User: The target is a pentatricopeptide repeat-containing protein from Rotaria: MSEEALDLFEQMHLNLNNITYSIVFNACAQLANDRAMKIGKQLLDEMPNNYRNDNTVLNSAIHMLMKFGDVQGAERIFNLIKKKDIITYGAMMKGNFY

The starting design is a 90-residue minibinder: MSEEEKEKKQLKQWIDIVELLMEPMKKMEGNEEAINQLKQLKKYLKEGNLEKVRKIAKPIKKAFRKLIPDASKNMANLLETIIAFLDKIE

Folding the sequences together gives this model.
């Protein structure tokens, strides 16, 4: 990769942080259209592992997947959360607590 | 993954985030300027033309800030997220 492209990348700070993922997952859950389903699932798949210990992010992902009707995907994330909170259980009930 | 592939993936992620707003923004009152600005932002991001993104960043942020008071919480948060992204590249 060119040195100029590396400089632009660093200057832009393009990395998505845990807060951004949570915001996007919540927006996708609200939209629940075909584009939101594709983008939301792809961003979840691409999310770095170091964010996969953040209950806020994972609860938003569960909420999103339940709104999409992807119960199996939501259950996989639910089972990965070691210390579930009331929002975690609410997200499995199709977002009544979001 | 190479650094170039990582940067392309992250840029595509921001293009996807911009795409999420296209349809909901059409439903917002006073949307015409914001939609046009969003279309230009998507175009320049797809081209990788960050210089042009910098030139339109202030008009875009101004248009988004006008919409935020009447937006839903989730849409307002998404608009603020794009504003924060634009602040970083200005």

Where do they meet?

Expert: Binder helix 1 lays Trp14, Ile17 and Leu20 along a hydrophobic strip that includes the target's Leu14, Leu16, Val24, Leu31 and Ile39. Binder helix 4 meets target Met12, Leu14, Ile23 and Gln30. Every structure and outcome here is computed, with no measured affinity behind it. Each mutant is compared with the reference, the best design so far.

User: What comes of tryptophan 14 to leucine, threonine 81 to glutamine and lysine 88 to glutamine?

Expert: Predicted binding is far weaker, with no reliable pose. Trp14 packs against target Leu14 and Leu16 and hydrogen-bonds to the Leu14 backbone, a bond leucine's side chain cannot make. That may matter, though the mutations at the lightly touching positions 81 and 88 could contribute.

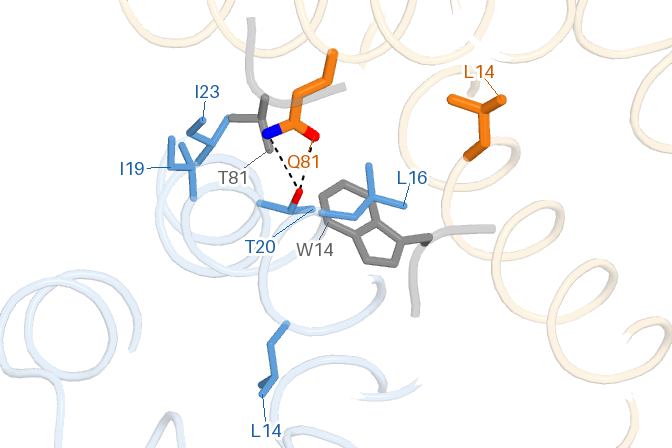
Threonine 81 to glutamine and tryptophan 14 to leucine, with old side chains gray, new ones orange, and target residues including Leu14, Leu16 and Ile23 blue. Throughout, dashed lines are the polar contacts of just the one model drawn; the text follows the consensus of the predictions, so the two can differ.

User: And leucine 20 to isoleucine with asparagine 77 to leucine?

Expert: This mutant scores far below the reference. Leu20 sits among target Cys28, Leu31, Ala36 and Ile39, and Asn77 against target Ile23. The mutant cannot be placed confidently, so the cause is unclear.

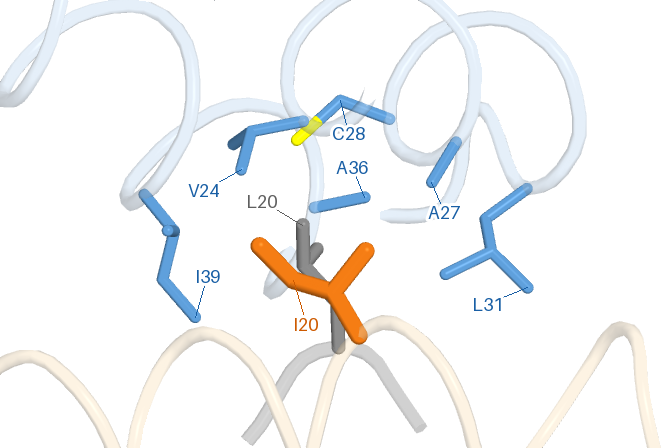
Leucine 20 to isoleucine near target Cys28, Leu31, Ala36 and Ile39.

User: What about aspartate 16 to glutamine, threonine 81 to isoleucine and lysine 88 to alanine?

Expert: It is much less likely to bind, by the model. Of the original residues, only Asp16 makes a firm contact, with target Ile39. No dependable pose shows which mutation hurts.

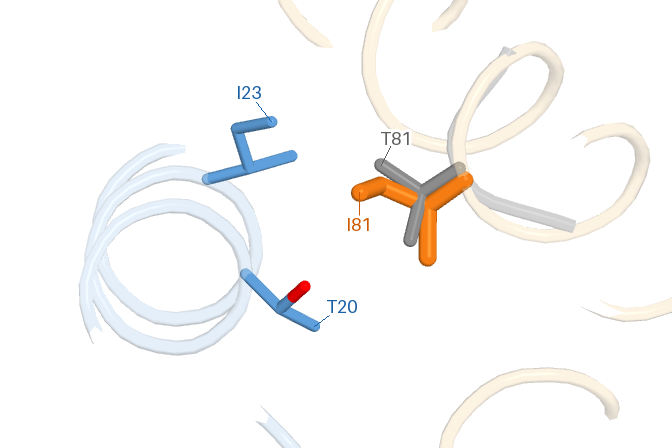
Threonine 81 to isoleucine, overlaid on the reference pose, near target Thr20 and Ile23.

User: Glutamate 3 to arginine with threonine 81 to glutamine?

Expert: A much weaker binder is expected, and its placement is uncertain. Glu3 has no steady contact and Thr81 only grazes target Thr20 and Ile23, so the contacts don't explain it.

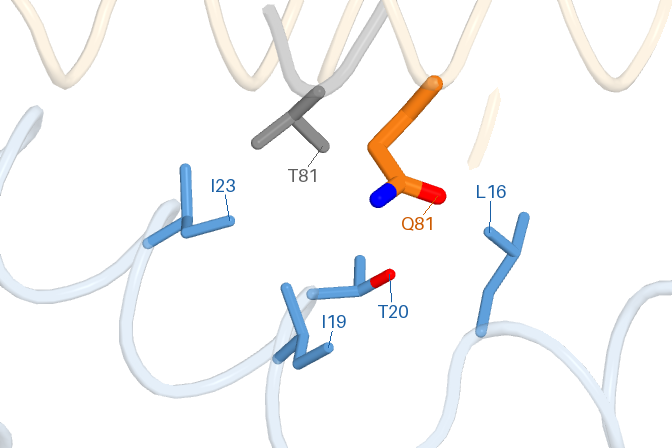
Threonine 81 to glutamine near target Thr20 and Ile23.

User: Tryptophan 14 to leucine with alanine 84 to glutamine?

Expert: It scores far below the reference, without a settled pose. Ala84 has no regular partner, so losing tryptophan's ring and hydrogen bond is the likelier cause.

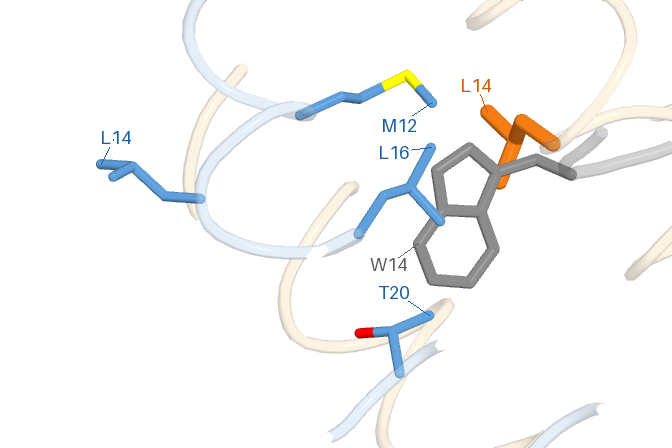
Tryptophan 14 to leucine near target Leu14 and Leu16.

User: How about lysine 6 to glutamine, proline 24 to leucine and asparagine 77 to leucine?

Expert: Predicted binding is stronger, and this becomes the reference. Leu24 keeps proline's contact with target Leu31 and adds Gln30, while binder Glu23 and Lys27 also reach Leu31. Removing proline may regularize helix 1. Leu77 offers target Ile23 a nonpolar partner, and Gln6 stays off the interface. Some contacts go, including binder Ser72's hydrogen bond to target Gln30. No single mutation can take the credit.

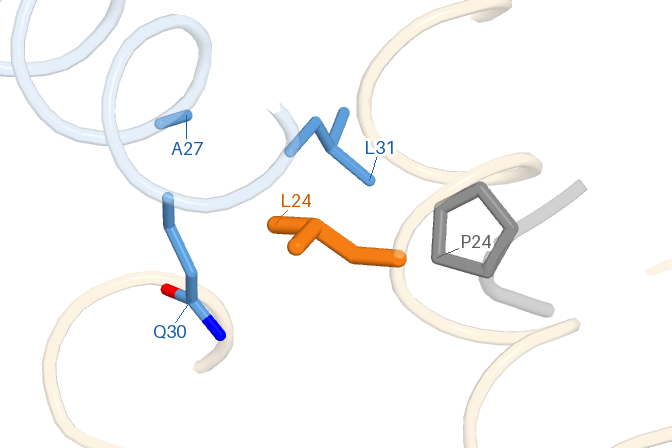
Proline 24 to leucine near target Ala27, Gln30 and Leu31.

User: Glutamine 10 to valine with leucine 20 to isoleucine?

Expert: This is expected to be a stronger binder, and both mutations join the reference. Val10 gives up a hydrogen bond to target Asn15 but adds packing against Phe9. Ile20 keeps target Cys28, Ala36 and Ile39 and regains Leu31. Both plausibly improve hydrophobic fit. Ile20 and Leu77 together score poorly in the starting design, so their surroundings seem to matter.

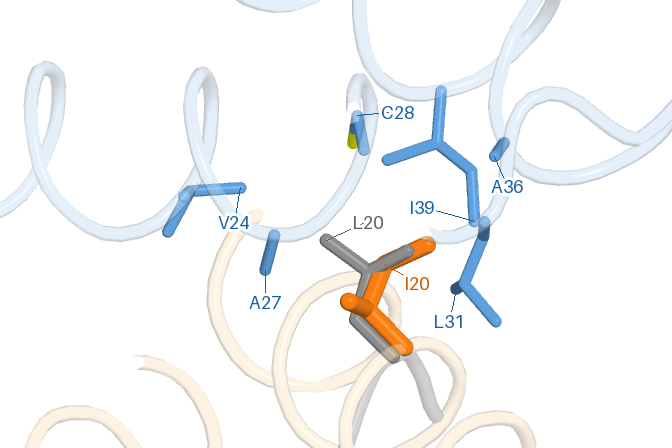
Leucine 20 to isoleucine among target Cys28, Leu31, Ala36 and Ile39.

User: Methionine 28 to glutamine, alanine 84 to glutamine and leucine 86 to alanine?

Expert: The mutant scores below the new reference. None of these positions steadily touches the target, yet the pose shifts and Trp14 loses its hydrogen bond. Removing hydrophobic side chains may disturb the binder's own packing.

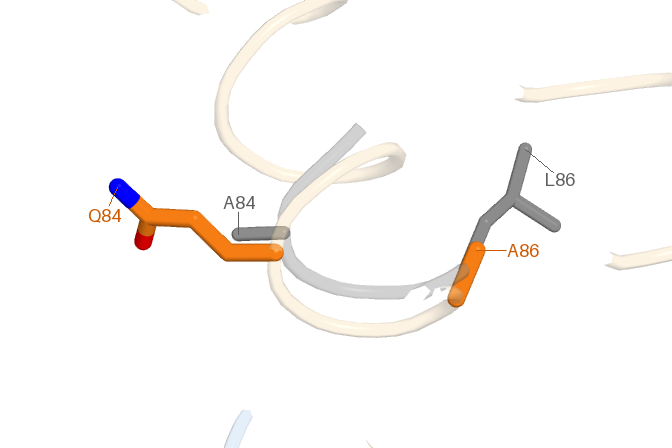
Alanine 84 to glutamine and leucine 86 to alanine, with no target residue close enough to draw.

User: Glutamate 7 to isoleucine with serine 72 to phenylalanine?

Expert: Predicted binding is much weaker, and no clear pose emerges. Glu7 only brushes target Phe9 and Ser72 has no steady contact in the reference, leaving the drop unexplained.

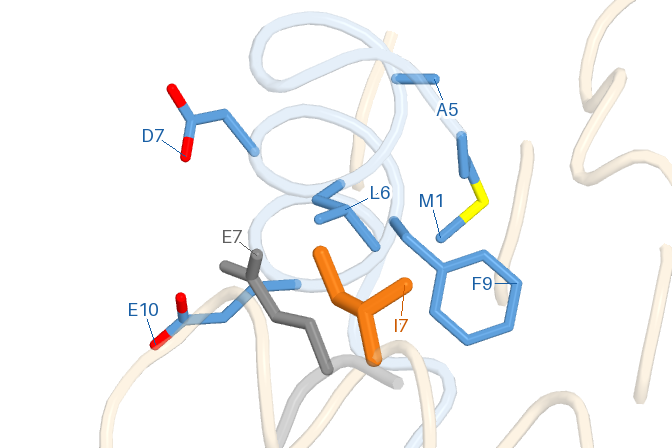
Glutamate 7 to isoleucine, overlaid on the reference pose, near target Leu6, Phe9 and Glu10.

User: What of lysine 8 to methionine, leucine 50 to lysine and lysine 88 to glutamate?

Expert: By the model, it is far less likely to bind, with no trustworthy pose. In the reference, Lys88 donates a hydrogen bond to the backbone of target His13, which glutamate cannot do. The other positions lie off the interface, though a charge replacing Leu50 might destabilize the binder.

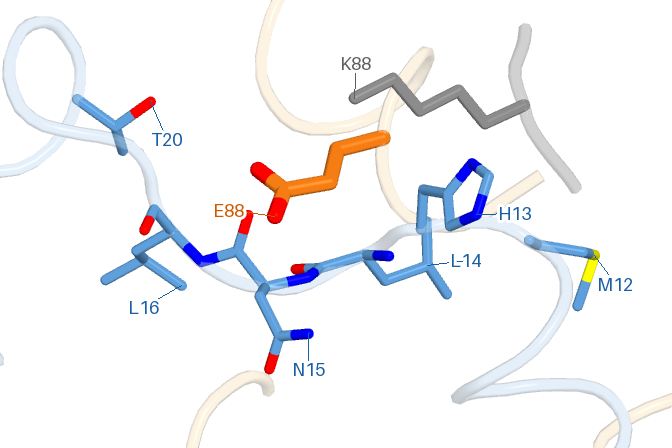
Lysine 88 to glutamate, overlaid on the reference pose, near target His13 and Leu14.

User: Leucine 11 to isoleucine, leucine 77 to phenylalanine and isoleucine 89 to methionine?

Expert: It scores far below the reference. Phe77 reaches target Ile19 and Thr20 as well as Ile23, but positions 11 and 89 let go of target Phe9 and Met12. Binder Ile17 also loses target Val24, so the larger ring may wedge the surfaces apart.

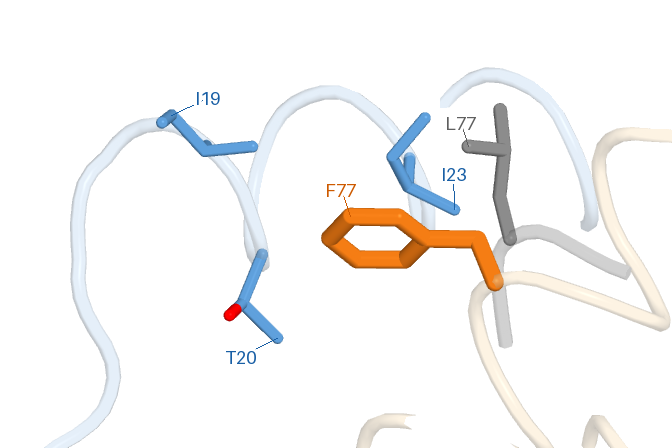
Leucine 77 to phenylalanine near target Ile19, Thr20 and Ile23.

User: Leucine 50 to alanine, leucine 77 to tyrosine and isoleucine 89 to glutamate?

Expert: This is expected to be a far weaker binder. Tyr77 touches the same residues as phenylalanine, and the pose shifts, bringing Ala50 and Glu89 against target Leu8. Position 89 leaves target Met12, an unlikely partner for a charge, while Trp14's hydrogen bond and Ile17's contact with target Val24 disappear.

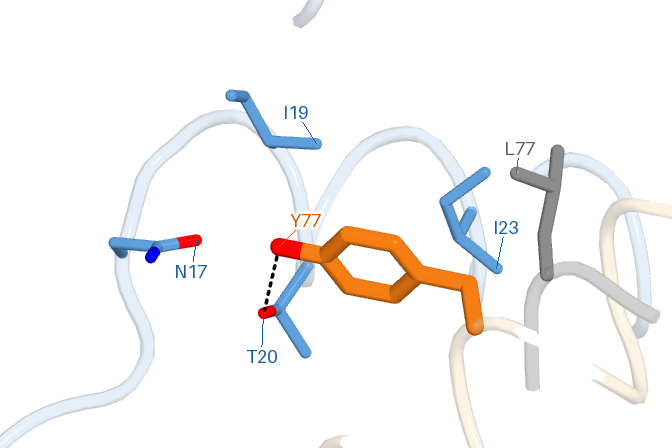
Leucine 77 to tyrosine near target Ile19, Thr20 and Ile23.

User: Threonine 81 to glutamine with lysine 88 to glutamine?

Expert: Predicted binding is weaker. Gln81 gains a hydrogen bond to target Thr20, but Gln88 leaves target His13 and Leu14 for Gln11. The binder shifts and its Gln13 loses a hydrogen bond to target Glu46, suggesting that Lys88 helps hold the alignment.

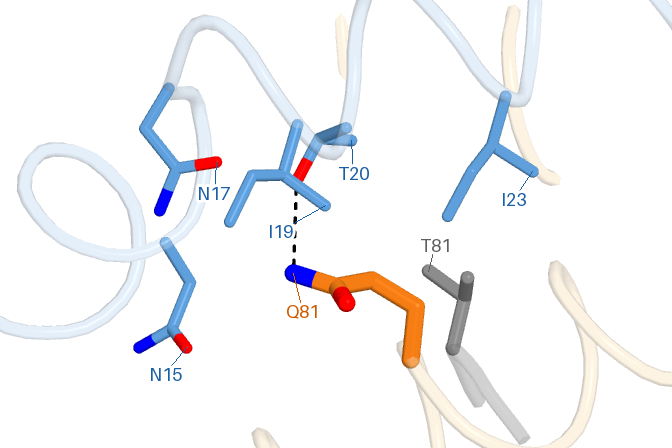
Threonine 81 to glutamine near target Ile19, Thr20 and Ile23.

User: And glutamine 13 to leucine, leucine 77 to proline and lysine 88 to arginine?

Expert: The mutant scores far below the reference. Leu13 adds packing against target Tyr21 but cannot hydrogen-bond to Glu46, and Arg88 bonds to target Asn15 instead of His13. Pro77 still touches target Ile23 but may distort helix 4. The pose shifts, and Trp14's hydrogen bond is lost.

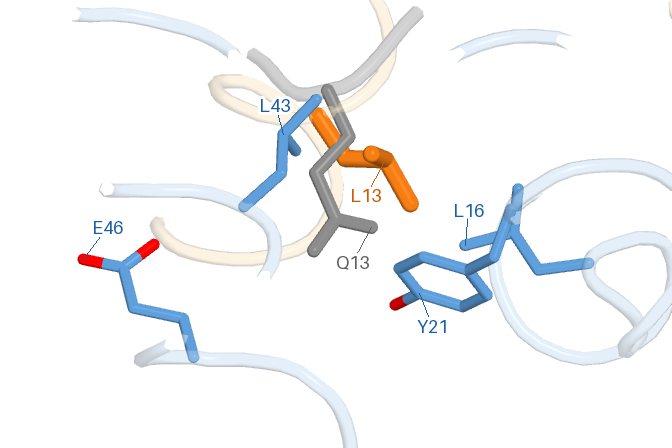
Glutamine 13 to leucine near target Leu16, Tyr21, Leu43 and Glu46.

User: Leucine 21 to phenylalanine with threonine 81 to glutamine?

Expert: It is less likely to bind, by the model. Gln81 again bonds to target Thr20, while binder Asn74 loses target Ala27. Position 21 has no steady target contact either way, so any harm from its bulk is probably indirect.

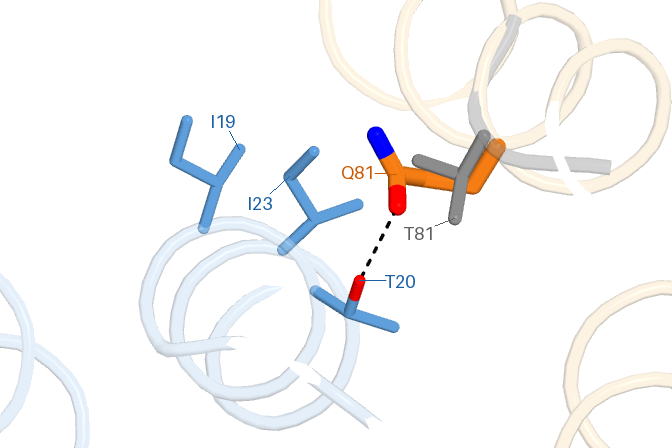
Threonine 81 to glutamine beside target Ile19, Thr20 and Ile23.

User: Valine 10 to serine, tryptophan 14 to glutamate and glutamate 47 to isoleucine?

Expert: Predicted binding is far weaker, with no convincing pose. Val10 and Trp14 together cover target Phe9, Leu14 and Leu16, which polar replacements probably suit poorly. Glu47 lies off the interface.

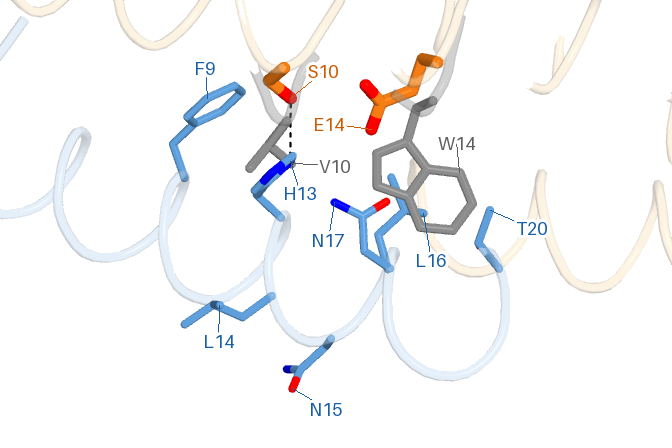
Valine 10 to serine and tryptophan 14 to glutamate near target Phe9, Leu14 and Leu16.

User: Glutamate 7 to aspartate, aspartate 16 to valine and isoleucine 89 to valine?

Expert: A much weaker binder is expected. Asp7 sits close to target Glu10, where like charges may repel. Val16 keeps target Ile39, but the shorter Val89 loses Met12, and binder Lys88's hydrogen bond goes too.

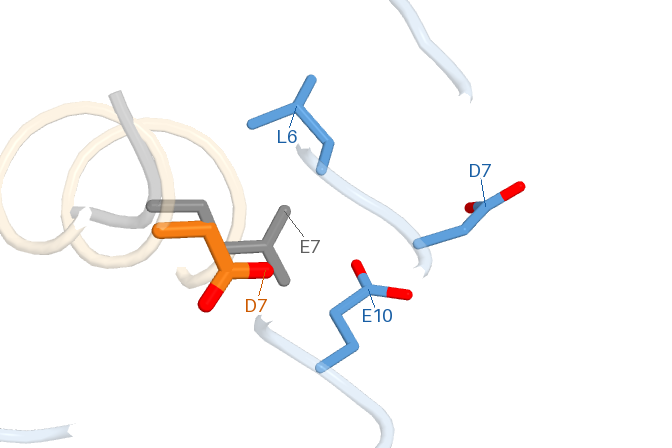
Glutamate 7 to aspartate near target Leu6, Asp7 and Glu10.

User: Threonine 81 to glutamine with isoleucine 89 to methionine?

Expert: It scores about level with the reference, which stays unchanged. Gln81 bonds to target Thr20, and Met89 trades target Met12 for Leu14. The mutations may each be neutral here, or may offset one another.

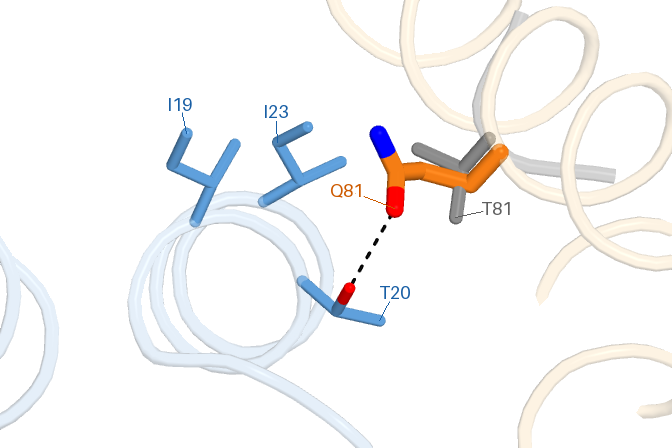
Threonine 81 to glutamine alongside target Ile19, Thr20 and Ile23.

User: Which design is best overall?

Expert: The one carrying lysine 6 to glutamine, glutamine 10 to valine, leucine 20 to isoleucine, proline 24 to leucine and asparagine 77 to leucine. It scores far above the start, with a confidently predicted interface.

Its sequence is: MSEEEQEKKVLKQWIDIVEILMELMKKMEGNEEAINQLKQLKKYLKEGNLEKVRKIAKPIKKAFRKLIPDASKNMALLLETIIAFLDKIE

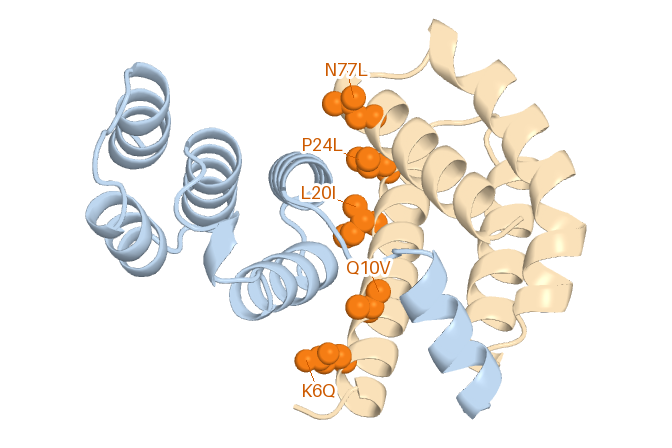
The whole final complex, with the target pale blue, the binder pale orange and side chains that differ from the start as orange spheres.

User: What does this target want from a binder?

Expert: The predictions favor a hydrophobic face on helix 1: Val10 and Leu11 against target Phe9, Trp14 and Ile17 against Leu16, Ile20 between Cys28 and Ile39, and Leu24 against Leu31. On helix 4, they favor Leu77 and Leu78 against target Ile23, Phe85 against Leu14, and a sizeable nonpolar residue at 89.

Polar contacts appear to set the alignment. Binder Trp14 and Lys88 bond to the target's loop backbone, while binder Gln13, Glu19 and Asn74 pair with target Glu46, Arg35 and Gln30, respectively.

The predictions disfavor replacing Trp14 or Lys88, putting an aromatic residue or proline at 77, and removing large hydrophobic residues away from the interface. An added hydrogen bond from Gln81 brings no evident gain. Because every mutant combines mutations, these preferences for individual positions remain inferences.